Researcher: The target is the ribonuclease P protein component from an unclassified Parcubacteria group organism: MLPKPHRLNRSKDISHVFQKGRSFFTKILGFKVVKNHLGVSRFGIITSIKVEKRATKRNKIKRRIREIIRLKLPDIKEGYDFLIIALPPIVDKNYQEISETIHQILQKLKLLNK

The starting antibody Fv, numbered sequentially along each chain, is: VH: QVQLQESGPGLVKPSETLSLTCTVSGGSISSEGVMWGWIRQPPGKGLEWIGSILSLEYTTYNPSLKSRVTISVDTSKNQFSLKMNSMTAADTAVYYCARWEQEEDEDTGGYNGFGIDYWGQGTLVTVSS VL: QSALTQPPSVSGAPGQRVAISCTGSSANRERFDSVHWYQQLPRTAPKLLIYGDDKRPSGVPDRFSGSQSGTSASLVITGLQPEDEADYFCQSFYFVDFVTVFGTGTKVTVL

Backbone model:
Amino acid sequence: MLPKPHRLNRSKDISHVFQKGRSFFTKILGFKVVKNHLGVSRFGIITSIKVEKRATKRNKIKRRIREIIRLKLPDIKEGYDFLIIALPPIVDKNYQEISETIHQILQKLKLLNK
Amino acid sequence: QVQLQESGPGLVKPSETLSLTCTVSGGSISSEGVMWGWIRQPPGKGLEWIGSILSLEYTTYNPSLKSRVTISVDTSKNQFSLKMNSMTAADTAVYYCARWEQEEDEDTGGYNGFGIDYWGQGTLVTVSS
Amino acid sequence: QSALTQPPSVSGAPGQRVAISCTGSSANRERFDSVHWYQQLPRTAPKLLIYGDDKRPSGVPDRFSGSQSGTSASLVITGLQPEDEADYFCQSFYFVDFVTVFGTGTKVTVL
Repeated sequence: MLPKPHRLNRSKDISHVFQKGRSFFTKILGFKVVKNHLGVSRFGIITSIKVEKRATKRNKIKRRIREIIRLKLPDIKEGYDFLIIALPPIVDKNYQEISETIHQILQKLKLLNK
Repeated sequence: QVQLQESGPGLVKPSETLSLTCTVSGGSISSEGVMWGWIRQPPGKGLEWIGSILSLEYTTYNPSLKSRVTISVDTSKNQFSLKMNSMTAADTAVYYCARWEQEEDEDTGGYNGFGIDYWGQGTLVTVSS
Repeated sequence: QSALTQPPSVSGAPGQRVAISCTGSSANRERFDSVHWYQQLPRTAPKLLIYGDDKRPSGVPDRFSGSQSGTSASLVITGLQPEDEADYFCQSFYFVDFVTVFGTGTKVTVL
């Protein structure tokens, strides 16, 4: 579970990231990211019915992504709003594959402290 | 410099299957985060997306064509292909292969979503009895 | 699939300003990505003209500019030249369905 200051859950803020965020996508997930003015980074996770139609399984995918982000928080630059968008192939990937993909996207977008 | 070249028949009979191949040169088809796909344009009309494949694994199709379209990849030849079943006169068009890239914004260090940075020259396919 | 709506044609005299709108449906508004623009000269393949709403690839003159607001995007040509006579298409990408959507196309005529 992400700490409350790191949660992006307001509809207005999510729409802003969709419309103005820079992005990078791989075959299993992608990021959309925009700078905020809050001094902390916030994360929203999107998993549609096209990824998985059962809500309990969508929630498991979301929980796994949240845990990966929580463990990487010290390494992620602050001051950004992130949307993490799962794609259908993610259902066939294990924790390590998803974690490595997230790390590579953060590197590609230059959003890691080091 | 990446270049794309379509190849295949220019004439197809009604009900038959169209088979087109795109040969990619000057770059690898296996690049992560790149889409390869097909677009068509009936004479004097607009552009219609047919389908694309992201990172050689995630394929999506135009819903109106999905039931009769297949995109495949041959990495050993650096090629990707289109098959379209049950052709009719309405499918007469110029067919383009294309590359979608996530365009890097050097000023922000980010990427600007999927745009098409390379197009093939196009090949006219006529469906006629 | 849904298309982005463009005017069928616009025209202007050399040196004038023309603008082309590109409008999406409200149903896809929250998922609307950056808009890209393509120029298609007669009997040629389209060529990327503007990407990421407002960015010009190398070699595209600065008289071409793009902008986006809400569900609408705009391509503006200032200082219109005879060689700008072409068809112009907008394009966007819908992330949830992972589909490419083109605009209906606009013919620019230089008078």

Modeller: Every structure and binding outcome here is computed, not measured.

Researcher: Evaluate VH L54V with VH G110T against the starting baseline. In CDR-H2, L54 rests against target T26 and K27; in CDR-H3, G110 grazes target R22 and L109.

Modeller: The pair probably underperforms by far, with no reliable binding pose. Valine may be too short for that target loop, but either substitution could be responsible.

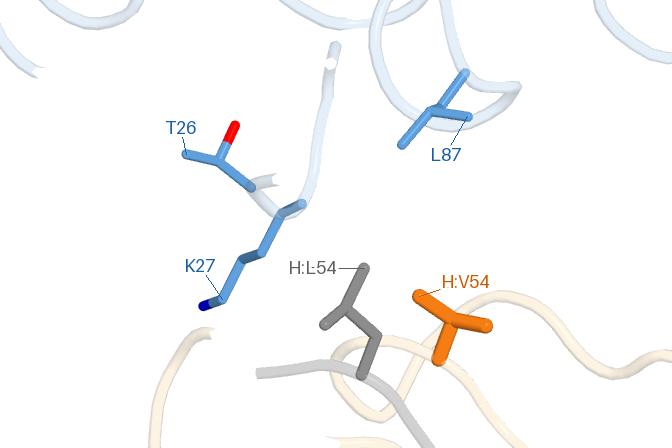
VH L54V near target T26, K27 and L87, with old side chains gray, new ones orange and target residues blue. The close-ups each come from a single predicted structure, whose polar contacts are dashed; the text follows the consensus of the predictions, so the two can differ.

Researcher: Do VH L54P, E57Q and Y58W reduce binding? Beside L54, E57 touches target K27 and salt-bridges K93, while Y58 lies against target L87, P88 and P89.

Modeller: Yes, predicted binding drops sharply, and no pose is dependable. Proline may distort CDR-H2, or tryptophan may crowd the target's prolines.

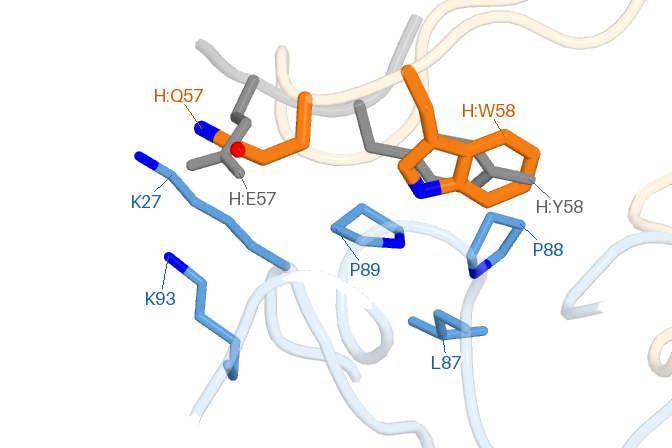
VH Y58W and E57Q with target K27, L87, P88, P89 and K93.

Researcher: Predict the consequence of shortening that salt-bridging residue, VH E57D, alongside VL F98Y. In CDR-L3, F98 contacts target F25 and L87.

Modeller: Probably much weaker engagement, without a convincing pose. The added hydroxyl may suit that hydrophobic patch poorly, though aspartate could also contribute.

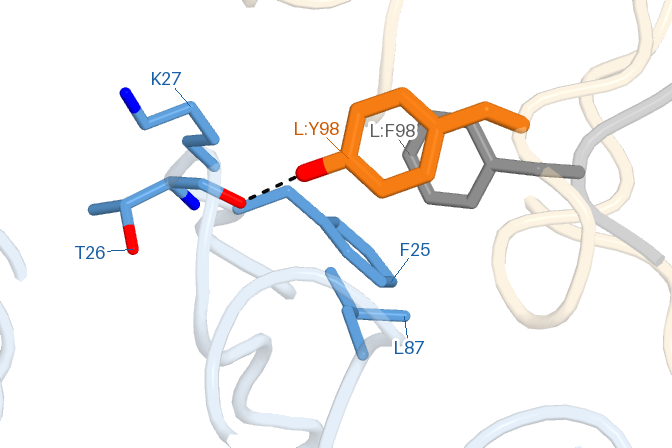
VL F98Y with target F25, T26, K27 and L87.

Researcher: Before I order VH L54F and T59L, do they hurt binding? L54 meets target T26 and K27; T59 makes no lasting contact.

Modeller: No, they are predicted to be essentially neutral, so the baseline stays. VH F54 additionally reaches target F25 and L87, while VH L59 stays clear. VL D97 loses its salt bridge to target K50, perhaps offsetting the extra packing.

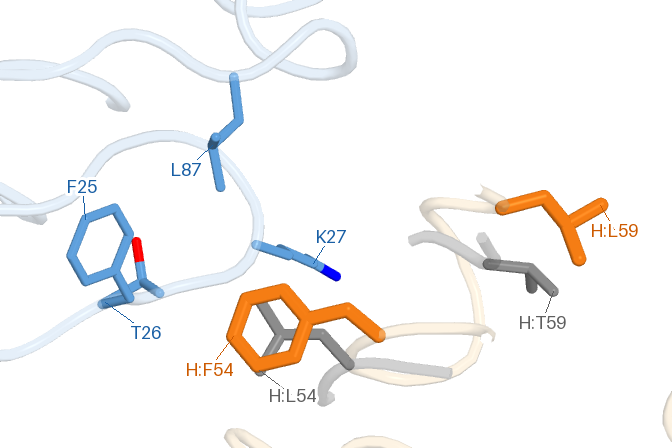
VH L54F and T59L with target F25, T26, K27 and L87.

Researcher: Evaluate VH S55T, VH E57Q and VL E30S. Both VH residues touch target K27, with E57 also bridging K93; E30, in CDR-L1, brushes target S15 and F18.

Modeller: They probably fall far below the baseline, with no trustworthy pose. Two negative charges disappear near a basic target, but the contacts cannot establish the cause.

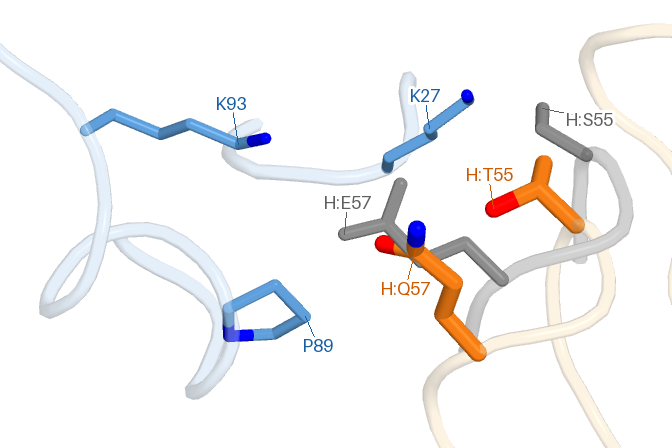
VH E57Q and S55T with target K27, P89 and K93.

Researcher: Do VH G110R and VL R29V reduce binding? G110 skims target R22 and L109; R29, in CDR-L1, skims target Q19.

Modeller: No, predicted binding increases, making this the baseline. The new residues only graze target R22 and Q19 respectively, which explains little. VH Y111 gains contact with target S23, so CDR-H3 may settle differently.

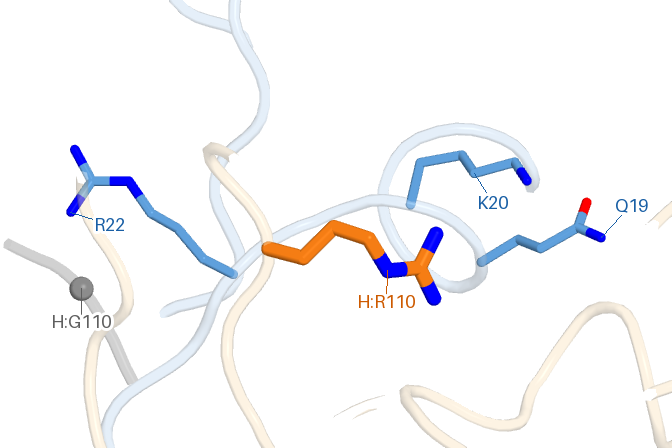
VH G110R with target Q19, K20 and R22, the old binder overlaid on the new pose.

Researcher: Predict the consequence of VL F95I and V96L in CDR-L3. F95 lies against target F25 and K32, and V96 against target F18.

Modeller: Probably stronger engagement, and both carry forward. The partners are unchanged, so these aliphatic side chains may simply fit the target's phenylalanines better.

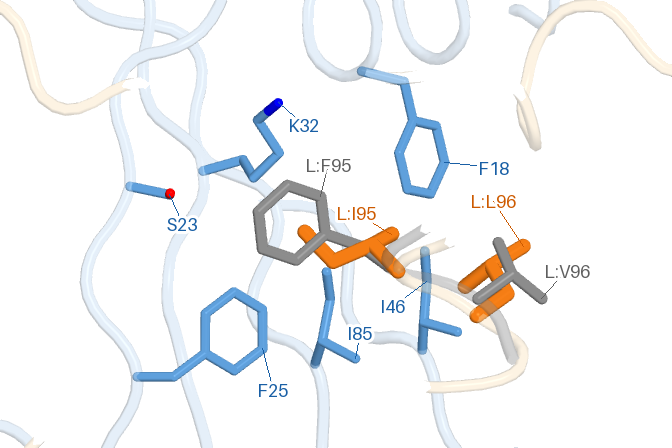
VL F95I and V96L with target F18, S23, F25, K32, I46 and I85.

Researcher: Would VH G33M and Y111E hurt binding? G33, in CDR-H1, grazes target F24 and F25. Y111 leans on target R22 and S23, hydrogen-bonding backbone to backbone with S23.

Modeller: Yes, predicted binding suffers badly, and the pose becomes uncertain. Losing the ring along that target strand may matter, though methionine's role is unresolved.

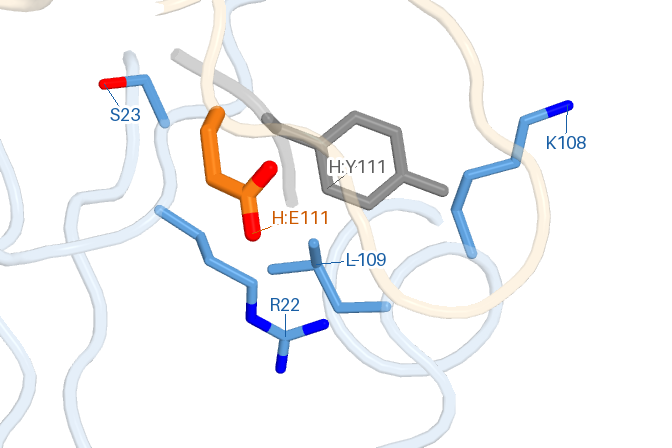
VH Y111E with target R22, S23, K108 and L109.

Researcher: Evaluate VH Y58P with VL E30R. Y58 covers target L87, P88 and P89; E30 now rests on target F18.

Modeller: They probably underperform the baseline greatly, with no credible pose. Proline removes an aromatic face suited to the target's prolines, and arginine adds positive charge near a basic protein. Either could cost binding.

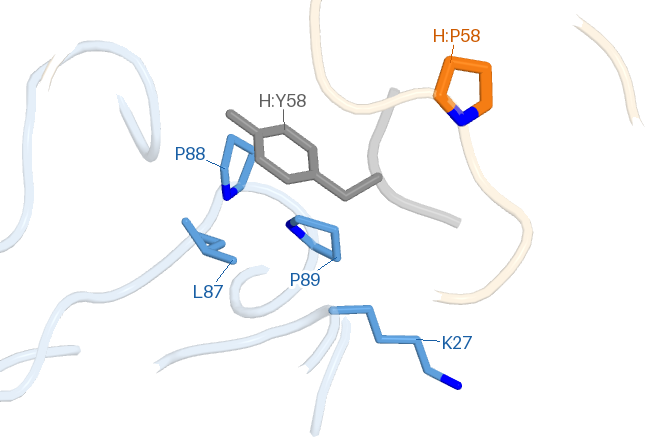
VH Y58P, overlaid on the earlier design's pose, with target K27, L87, P88 and P89.

Researcher: Do VH S31T, VH G33Y and VL R31F reduce binding? Neither residue 31 contacts the target consistently, and G33 only brushes target F24 and F25.

Modeller: No, predicted binding rises, and this becomes the baseline. VH Y33 meets target F24 and T26, VL F31 meets target F18, and VH T31 stays clear. VH Y58 gains target K27, while VH E32 and E57 lose target T26 and P89 respectively. The new rings plausibly cover exposed hydrophobic surface, but neither is tested alone.

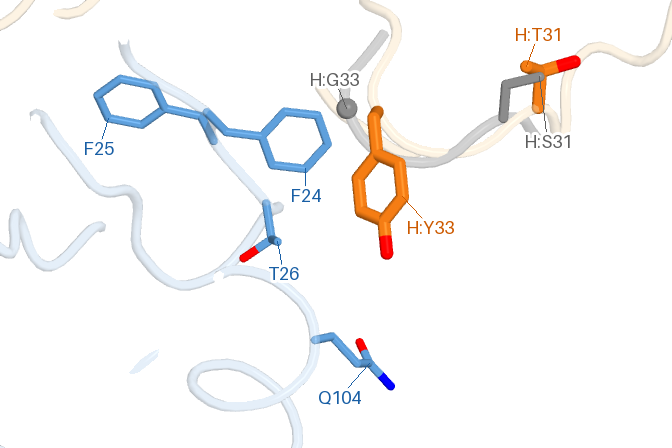
VH G33Y and S31T with target F24, F25, T26 and Q104.

Researcher: Predict the consequence of VH L54F, VH Y111F and VL I95N. L54 touches target T26 and K27, Y111 now skims target R22 and S23, and I95 contacts target F25 and K32.

Modeller: Probably far weaker engagement. VH F54 adds target F25, and VH F111 bonds to target S23's backbone and reaches F24, K108 and L109. But VL N95 disengages, VH Y58 loses target K27, and VL D33 loses its hydrogen bond to target S23. I suspect the polar asparagine, which leaves a hydrophobic contact unfilled.

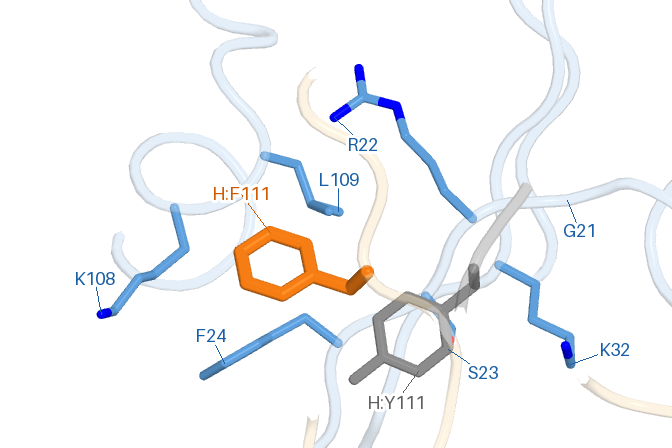
VH Y111F with target G21, R22, S23, F24, K32, K108 and L109.

Researcher: Before I order VH S55K, VH Y111R and VL I95K, do they hurt? The originals touch target K27, R22 and S23, and F25 and K32, respectively.

Modeller: Yes, modelled binding suffers severely, leaving no reliable pose. Each puts positive charge beside a target lysine or arginine, so repulsion is plausible.

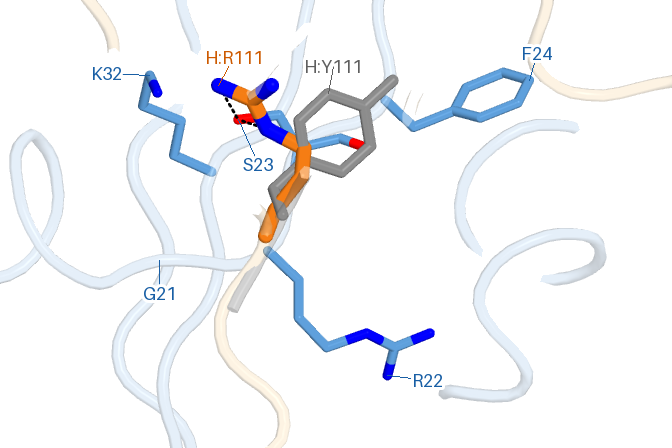
VH Y111R with target G21, R22, S23, F24 and K32.

Researcher: Evaluate VH E57A, VL E30N and VL D97E. E57 now salt-bridges target K27 and K93, E30 touches target Q19, and D97 bridges target K50.

Modeller: They probably match the baseline, which stays. VH A57 still touches target K27, VL N30 grazes target F18, and VL E97 makes a backbone hydrogen bond with target K50. VH Y58 loses target K27. Those salt bridges seem dispensable here, so lost charge alone poorly explains the earlier rounds at VH 57 and VL 30.

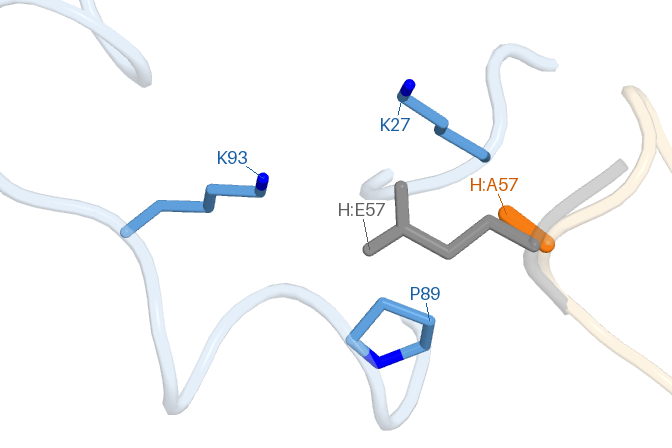
VH E57A with target K27, P89 and K93.

Researcher: Do VH E104Y, VH G113P and VL D33E reduce binding? In CDR-H3, E104 salt-bridges target R22 and G113 has no steady partner. D33 hydrogen-bonds target S23 and bridges K32.

Modeller: No, predicted binding increases, and all three are kept. VH Y104 trades the bridge for packing across target R22, S23, F24 and L109. VH P113 brushes target S23, which now hydrogen-bonds VH Y111. VL E33 keeps only the bridge to target K32, and VH Y58 loses target K27. Broader aromatic coverage and a stiffer loop may both help.

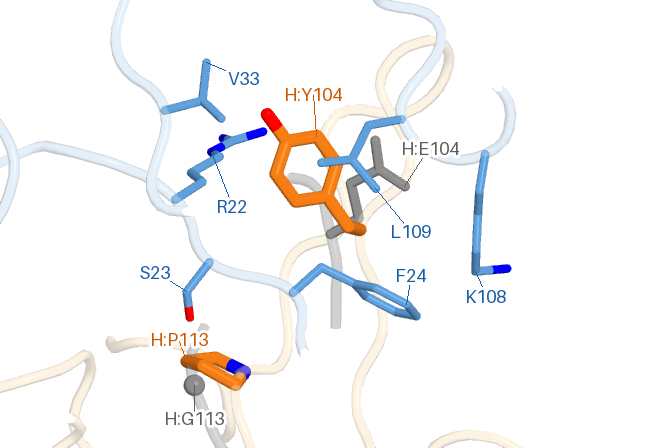
VH E104Y and G113P with target R22, S23, F24, V33, K108 and L109.

Researcher: Which design is best overall, and what does this target want?

Modeller: That last one, predicted to bind far better than the start, with a confidently modelled interface: VH: QVQLQESGPGLVKPSETLSLTCTVSGGSISTEYVMWGWIRQPPGKGLEWIGSILSLEYTTYNPSLKSRVTISVDTSKNQFSLKMNSMTAADTAVYYCARWEQEYDEDTGRYNPFGIDYWGQGTLVTVSS VL: QSALTQPPSVSGAPGQRVAISCTGSSANVEFFESVHWYQQLPRTAPKLLIYGDDKRPSGVPDRFSGSQSGTSASLVITGLQPEDEADYFCQSFYILDFVTVFGTGTKVTVL

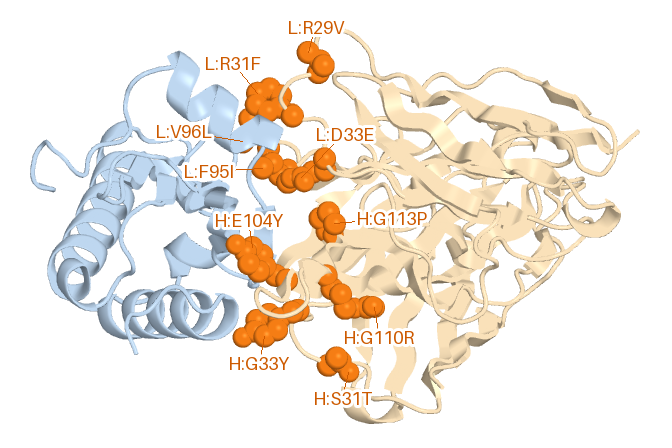
The final complex, target pale blue and binder pale orange, with side chains changed from the start as orange spheres.

Modeller: The predictions favor hydrophobic coverage of the target's R22 to F25 strand and nearby F18. That means aromatics at VH 33, 104, 111 and 114 and VL 98, and aliphatics at VL 95 and 96, with VH Q102 hydrogen-bonding target F25's backbone. VH 58 suits tyrosine over target L87 to P89, and VH 54 accepts leucine or phenylalanine.

Acidic VH E57, VH D107, VL E33 and VL D97 pair with target lysines, though the bridges from VH 57 and VL 97 appear optional. Since substitutions come in groups, the cautions are tentative: avoid polar residues at VL 95, charge at VH 111, proline in CDR-H2, and lysines facing the target's own.